Nanobody mutants against an AsnC/Lrp ligand-binding domain

The surface this nanobody covers is made of two helical stretches and the loop that follows the second, with small hydrophobic side chains lying among charged and polar ones. It belongs to a Chloroflexota protein containing the ligand-binding domain of an AsnC/Lrp transcription regulator. All structures and affinity outcomes here are computed predictions, with no binding experiment behind them.

Target sequence: MKAHVLVKTQKMETANVVEVMRRVKGVVVADLTFGSYDAIAIVEAEDLNAPGRAIIREIRTLSGILDTITCLAVGATTPAGSR

Starting nanobody: EVQLLESGGGLVQAGDSLRLSCAASGRTSGIYIMGWFRQAPGKEREFVAAINWRDGSTYYADSVKGRFTISRDNAKNTVYLQMNSLKPEDTAIYYCAATFLKNEDYVPRSDRYHYWGQGTQVTVSS

Predicted starting complex, target first:
Amino acid sequence: MKAHVLVKTQKMETANVVEVMRRVKGVVVADLTFGSYDAIAIVEAEDLNAPGRAIIREIRTLSGILDTITCLAVGATTPAGSR
Amino acid sequence: EVQLLESGGGLVQAGDSLRLSCAASGRTSGIYIMGWFRQAPGKEREFVAAINWRDGSTYYADSVKGRFTISRDNAKNTVYLQMNSLKPEDTAIYYCAATFLKNEDYVPRSDRYHYWGQGTQVTVSS
């Protein structure tokens, strides 16, 4: 499962946020971006339920983040009782 | 990009005091909690004390309450751990750590800290 988390940061905090996101377990990429959002993180987890949501929640609680939008990969769903 | 450097460790006798320092450098503006953990030989790393970077709230493990005091010098980006009434069981490597997570429930959890110092040895002999 892969999710793209678009991140808006506080002024002058983008480099710190990107660096810290790279230290979050489950974040495989974090980079500065240009446009409406200041950074992106790519999150990999076994599924979108507890593990994936926990990683995304951790990102949202980092100092310097104003807002996030999460984009999930199509077809990465895990129905109840399946692998 | 945050760098943490501990100092002040050493060999002392039971009942003595030591003051540990942790200097933070680099992009420190995002730090939420600074804290101390310790690890004795053959044991897991355990929480000792922490201080909130913004409001100065302090947190202590039960084993050190009343004996240890954590403080911060804002002008120097430095955190101190004053350790009084030291016991042989306080012998450990003491690590400074910093977290950007804005959730106080994570304060005692070493896996929620993003930056770590290299550690300073404290040895308390009887």
């Amino acid at each position: 499962m892969k999710a793209h988390v678009l991140v808006k940061t506080q002024k002058m905090e983008t480099a710190n946020v990107v660096e810290v996101m790279r230290r979050v377990k489950g974040v495989v990429v974090a980079d500065l971006t240009f446009g409406s959002y200041d950074a992106i993180a790519i999150v990999e987890a076994e599924d979108l339920n507890a593990p994936g949501r926990a990683i995304i929640r951790e990102i949202r609680t980092l100092s310097g983040i104003l807002d996030t939008i999460t984009c999930l990969a199509v077809g990465a769903t895990t129905p109840a009782g399946s692998r | 990009e945050v760098q943490l450097l501990e100092s002040g460790g050493g060999l002392v006798q039971a009942g003595d005091s030591l003051r540990l320092s942790c200097a933070a450098s680099g992009r420190t503006s995002g730090i939420y909690i600074m804290g101390w953990f310790r690890q004795a030989p053959g044991k897991e790393r355990e929480f000792v004390a922490a201080i909130n970077w913004r409001d100065g709230s302090t947190y202590y493990a039960d084993s050190v309450k009343g004996r240890f005091t954590i403080s911060r010098d804002n002008a120097k980006n430095t955190v101190y751990l004053q350790m009084n009434s030291l016991k042989p069981e306080d012998t450990a490597i003491y690590y400074c750590a910093a977290t950007f997570l804005k959730n106080e429930d994570y304060v005692p959890r070493s896996d929620r800290y993003h930056y770590w110092g290299q550690g300073t040895q404290v040895t308390v002999s009887s």

Residues are numbered sequentially along each chain, without an antibody numbering scheme. At the start, the nanobody's CDR1 loop lies near target E13, A15, N16, E19 and S63, while its CDR3 loop reaches across target N16, V20, R23, E58 and T61 to S63. Every change is in the nanobody. Each mutant is made from, and compared with, the best design so far, called the baseline.

1. F100->L/R112->N is expected to reduce affinity. In CDR3, F100 rests against target N16, V20 and S63 and shares a backbone hydrogen bond with S63, while R112 forms a salt bridge with target E58. Leucine offers less surface than the ring, and asparagine has no charge. The mutant cannot be placed confidently on the target, and either change could be responsible.

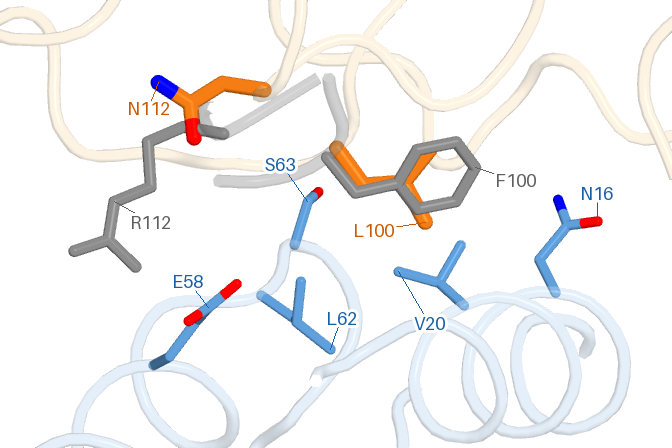
F100->L/R112->N near target N16, V20, E58 and S63, with old side chains in gray, new ones in orange and target residues in blue. Throughout, dashed lines are the polar contacts of just the one model drawn; some don't hold up in repeat predictions, and the text doesn't count them.

2. N103->G is expected to enhance affinity, and it enters the baseline. Neither residue at this CDR3 position touches the target consistently, so contacts do not explain the gain. Glycine permits backbone angles that other residues find costly, which may help the neighboring binder residues 100 to 102 settle against the target.

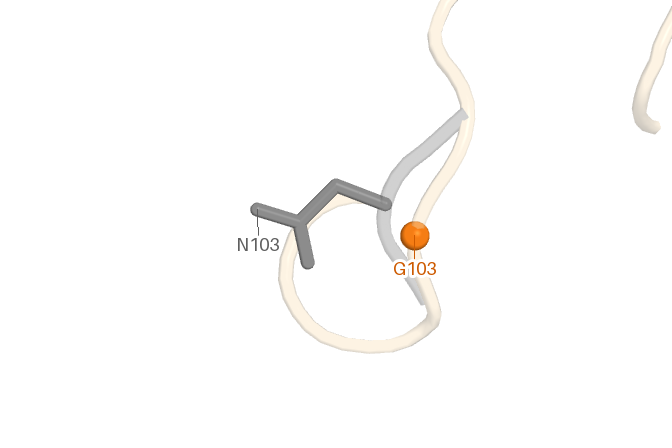
N103->G, with no target residue close enough to be drawn.

3. With F100->P/H114->F, affinity is expected to fall sharply. H114, late in CDR3, lies against target V20 and R23 and hydrogen-bonds to R23 through the backbone. The mutant trades its polar ring for a nonpolar one and replaces the large F100 side chain with compact proline. No reliable binding arrangement emerges, and the two effects cannot be separated here.

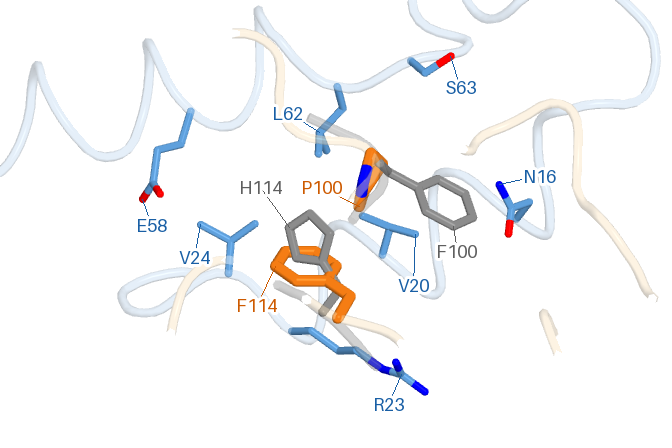
F100->P/H114->F beside target N16, V20, R23, L62 and S63.

4. G30->A/F100->I is expected to reduce affinity greatly. G30, in CDR1, makes a backbone hydrogen bond to target S63, the same residue that F100 holds. Alanine adds only a methyl group, and isoleucine, branched close to its backbone, may not cover target N16 and V20 as phenylalanine does. The model no longer settles on a complex.

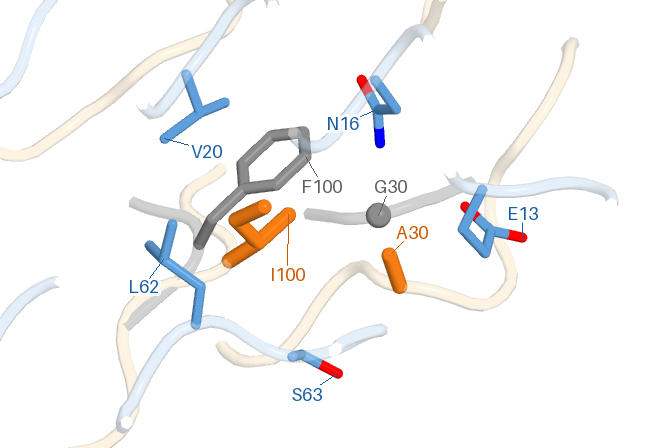
G30->A/F100->I with target E13, N16, V20, L62 and S63.

5. On its own, F100->L is expected to cause a large drop in affinity. The ring's packing on target N16, V20 and S63 gives way to an uncertain placement of the whole nanobody. Because the change is isolated, it shows that hydrophobic character alone is not enough here. With only glycine at binder position 30, this patch probably depends on the ring for cover.

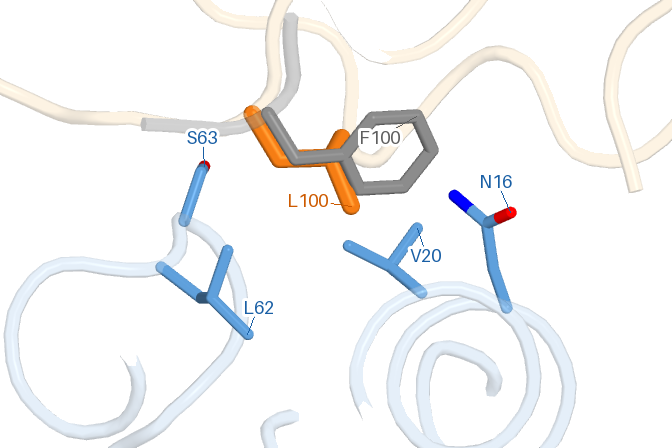
F100->L near target N16, V20, L62 and S63.

6. H114->F is expected to reduce affinity substantially. Histidine sits between a hydrophobic neighbor, target V20, and a charged one, target R23, and its small polar ring plausibly suits that boundary. Phenylalanine is larger and has no polar ring atoms. The mutant lacks a dependable docked structure, so the exact cause stays hidden.

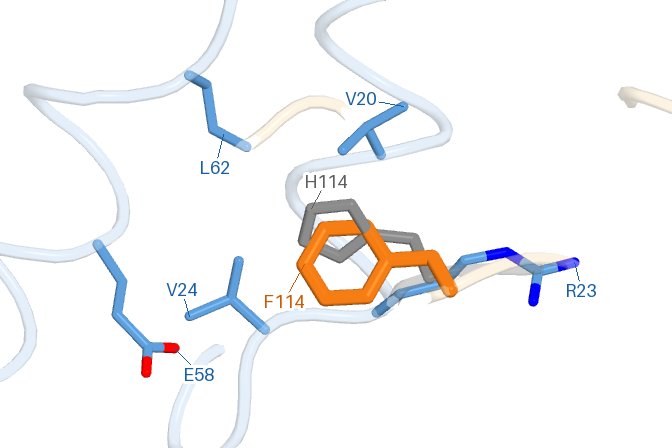
H114->F beside target V20, R23, V24, E58 and L62.

7. For R27->T/L101->H, the expectation is reduced affinity. In this baseline, R27 of CDR1 leans on target N16 and makes a backbone hydrogen bond to it, while L101 of CDR3 nestles against target E58, T61 and L62. Threonine has much less reach than arginine, and histidine brings polarity to a partly hydrophobic spot. Either could explain why the complex becomes uncertain.

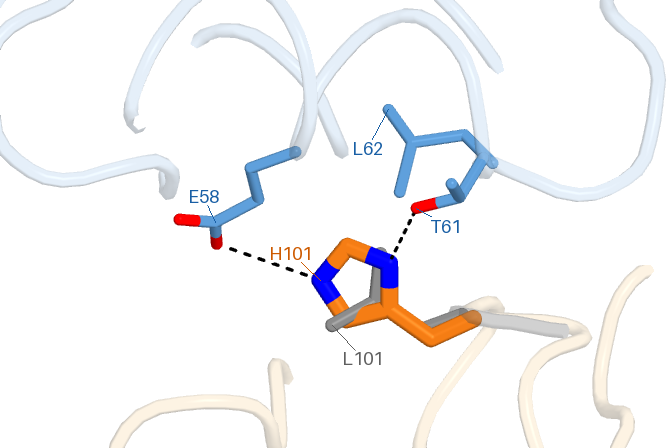
L101->H with target E58, T61 and L62.

8. W53->L is expected to leave affinity about the same, and the baseline keeps its tryptophan. Neither residue at this CDR2 position makes a lasting contact with the target. A large aromatic side chain can look important in a sequence, but this one appears to contribute little to the interface.

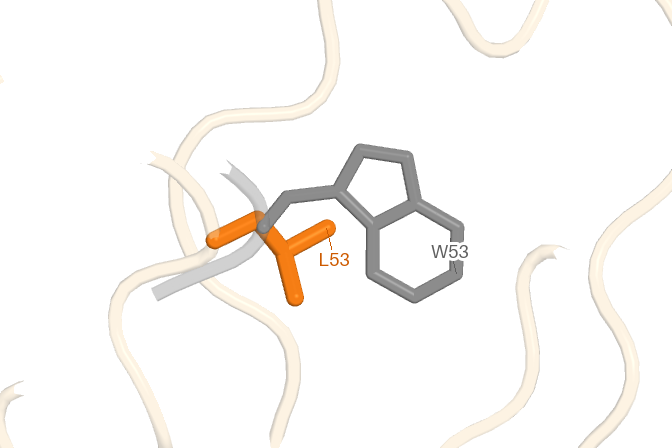
W53->L, with no target residue near enough to be shown.

9. F100->L/R112->N, now on the baseline carrying G103, is expected to reduce affinity severely. The ring over target N16, V20 and S63 and the positive charge facing target E58 are both removed, and again no trustworthy complex results. F100->L alone already does comparable damage in mutant 5, so this says little about asparagine at position 112.

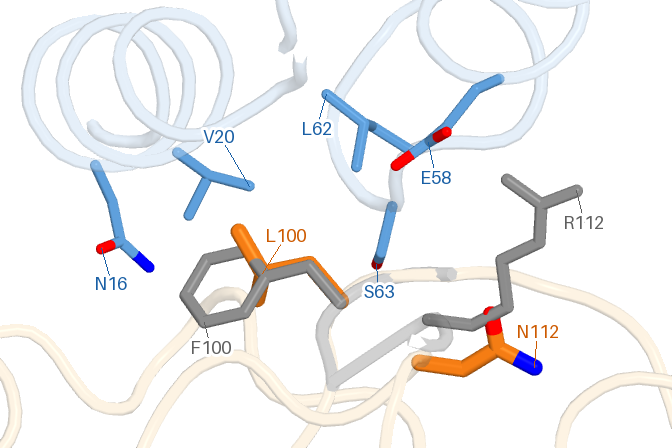
F100->L/R112->N near target N16, V20, E58, L62 and S63.

10. W53->L/R112->K is expected to enhance affinity, and both changes join the baseline. L53 stays clear of the target. K112 preserves the salt bridge with target E58 and also packs against that residue, perhaps because its slimmer, flexible side chain fits more closely than arginine's. Since W53->L alone is neutral in mutant 8, lysine is the likelier source of the gain.

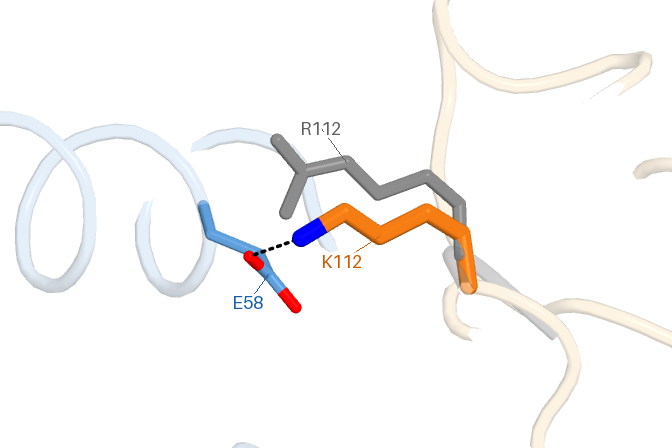
R112->K facing target E58.

11. A large reduction in affinity is expected from F100->P. Proline restricts the backbone and has too short a reach to replace phenylalanine across target N16, V20 and S63. The nanobody's position on the target becomes unreliable. As with leucine and isoleucine, the likely problem is space left unfilled in this baseline.

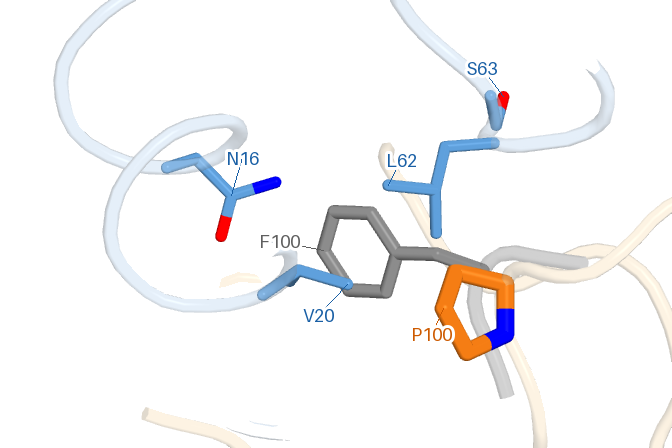
F100->P beside target N16, V20, L62 and S63.

12. G30->A/L101->F is expected to reduce affinity markedly. A30 retains the backbone hydrogen bond to target S63 and adds nothing new. F101 keeps leucine's contacts with target E58, T61 and L62 and extends to V24, but binder F100 stops packing on S63. One of the larger side chains may be nudging CDR3 out of position. An added contact does not guarantee a better design.

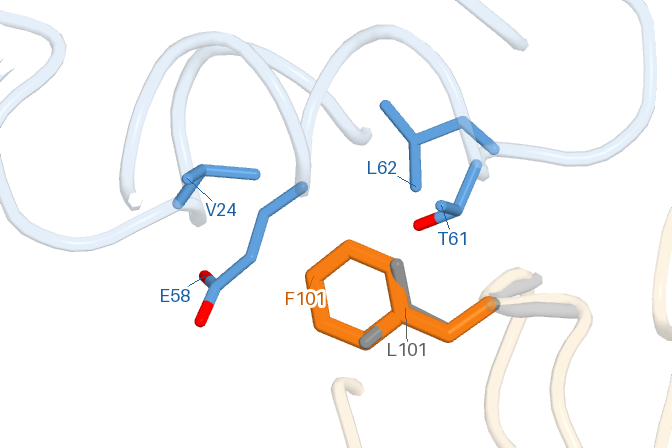
L101->F with target V24, E58, T61 and L62.

13. Affinity is expected to drop steeply with L101->D/K102->D. L101 supplies nonpolar packing on target E58, T61 and L62, while K102 lies along target S63 and pairs its backbone with that of T61. The aspartates shorten both side chains and put negative charge near target E58. Repulsion and lost packing are plausible reasons that no convincing complex is found.

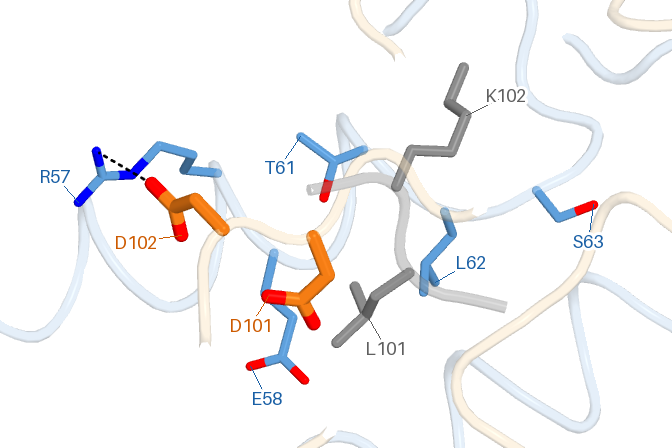
L101->D/K102->D near target R57, E58, T61, L62 and S63.

14. G30->S/R54->Y is expected to reduce affinity. S30 keeps the backbone hydrogen bond to target S63, packs against that residue and adds a hydrogen bond to target E13. In CDR2, however, R54 hydrogen-bonds to S63 in this baseline, whereas Y54 only grazes it. That loss may outweigh serine's gains, although neither change is tested alone.

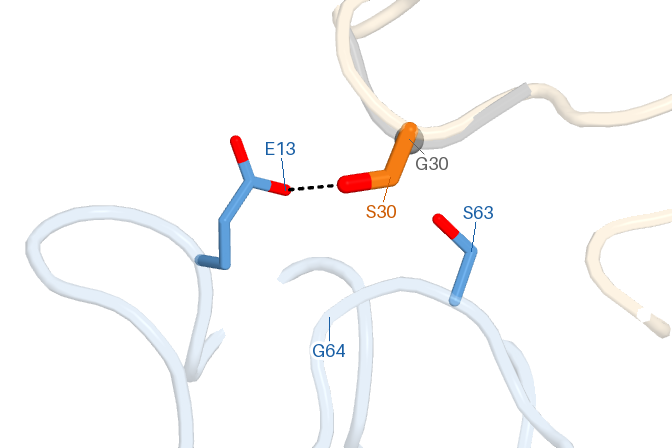
G30->S beside target E13, S63 and G64.

15. G30->L/F100->P is expected to enhance affinity, and the pair becomes part of the baseline. L30 keeps the backbone bond to target S63 and spreads across E13, N16, V17, V20 and S63, including surface that F100 used to cover. P100 retains its own backbone bond to S63 and rests on target V20 and L62. Around them, binder S29 gains a hydrogen bond to target N16 and binder Y106 meets target T61, while binder R27 and Y115 stop packing on target N16 and V20, respectively.

The comparison with mutant 11 is instructive, because there the same proline on the same baseline is heavily penalized. Leucine seems to fill, from CDR1, the space that proline vacates in CDR3. G30->L is not tested alone, so the gain belongs to the combination.

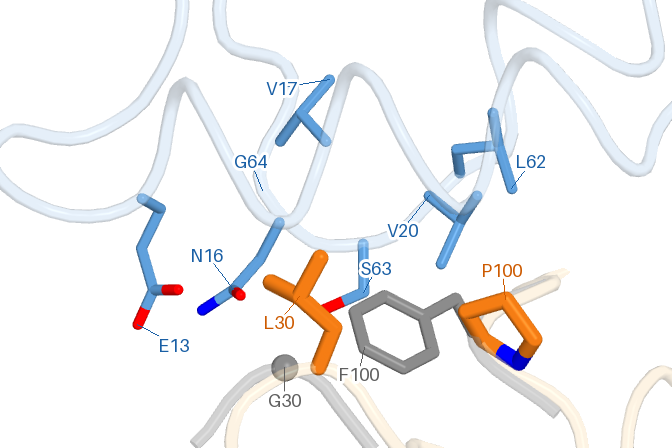
G30->L/F100->P with target E13, N16, V17, V20, L62 and S63.

16. Y106->R/H114->N is expected to reduce affinity strongly. Y106, in CDR3, now rests on target T61, and arginine would bring a positive charge near target R57. Asparagine is polar like H114 but has no ring to lay against target V20 and R23. The docking becomes doubtful, with no way to divide the loss between the changes.

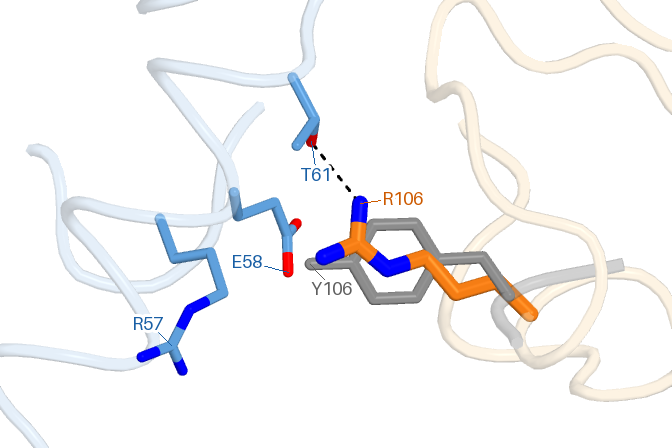
Y106->R near target R57, E58 and T61.

17. With S29->R/Y106->V, a major loss of affinity is expected. In CDR1, R29 forms a salt bridge with target E13 in place of serine's hydrogen bonds to E13 and N16. The shorter V106 loses touch with target T61. Binder P100 gains a backbone hydrogen bond to target S63, but binder L30 stops packing on S63, R54 loses its bond to it, and K102 stops packing on T61. The new salt bridge apparently cannot offset this wider loosening.

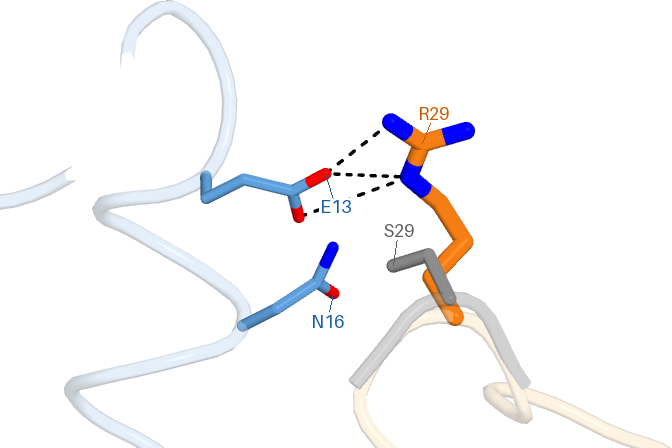
S29->R beside target E13 and N16.

18. K102->Y/H114->F is expected to reduce affinity considerably. Y102 maintains the backbone pairing with target T61 but loses lysine's packing on T61 and S63. F114 keeps histidine's contacts with target V20 and R23, including the backbone hydrogen bond, and also reaches L62. The lost packing is the visible cost, yet H114->F is harmful alone in mutant 6, so both changes may contribute.

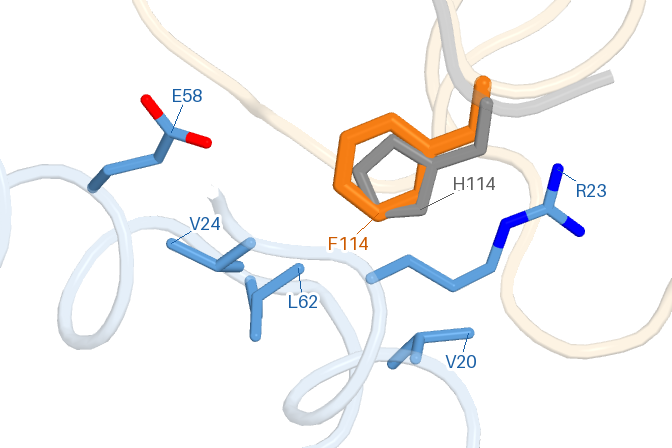
H114->F with target V20, R23, V24, E58 and L62.

19. L101->I/Y106->F is expected to reduce affinity by a wide margin. I101 still touches target E58 but no longer L62. F106, lacking tyrosine's hydroxyl, moves from target T61 to R57, and binder L30 loses contact with target V20. Both changes look conservative, but together they appear to disturb a fit that depends on exact shape.

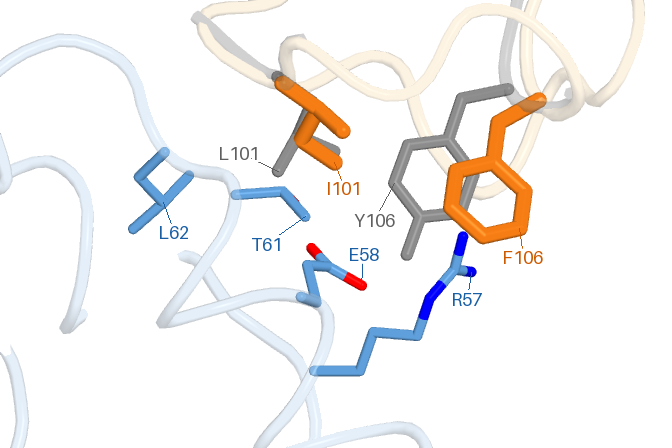
L101->I/Y106->F near target R57, E58, T61 and L62.

The best design is mutant 15, which carries G30->L/W53->L/F100->P/N103->G/R112->K relative to the start. It is expected to have much higher affinity than the starting nanobody, although its modelled interface is only moderately confident.

Final nanobody: EVQLLESGGGLVQAGDSLRLSCAASGRTSLIYIMGWFRQAPGKEREFVAAINLRDGSTYYADSVKGRFTISRDNAKNTVYLQMNSLKPEDTAIYYCAATPLKGEDYVPRSDKYHYWGQGTQVTVSS

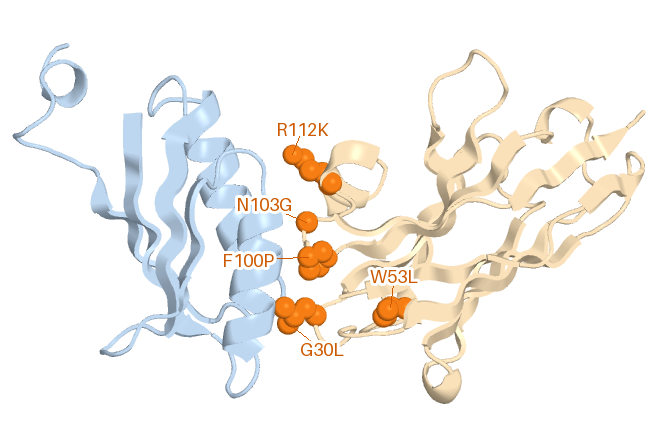
The whole final complex, with the target in pale blue, the nanobody in pale orange and side chains that differ from the start as orange spheres.

The predictions favor a binder that covers the patch around target N16, V20 and S63 with a sizable hydrophobic side chain. Phenylalanine at binder position 100 can do this, but leucine at 30 paired with proline at 100 does better. Target S63 and T61 anchor the hydrogen bonding: binder residues 30 and 100 meet S63 through backbone bonds, R54 also bonds to it, and the backbone of 102 pairs with T61.

Around this center, the predictions favor a positive charge at binder position 112 for target E58, preferably lysine, and histidine at 114 against target V20 and R23. They also support keeping binder L101 against target E58 and L62, K102 and Y106 against target T61, and a small polar S29 beside target E13 and N16, though these positions are only tested in paired changes. Away from the contacts, glycine is preferred to asparagine at binder position 103.

The modelled outcomes argue against shrinking binder residue 100 without filling the space from position 30, placing acidic side chains near target E58, or putting phenylalanine at binder position 114. They also warn against accepting a new contact at the cost of the existing fit along target T61, L62 and S63.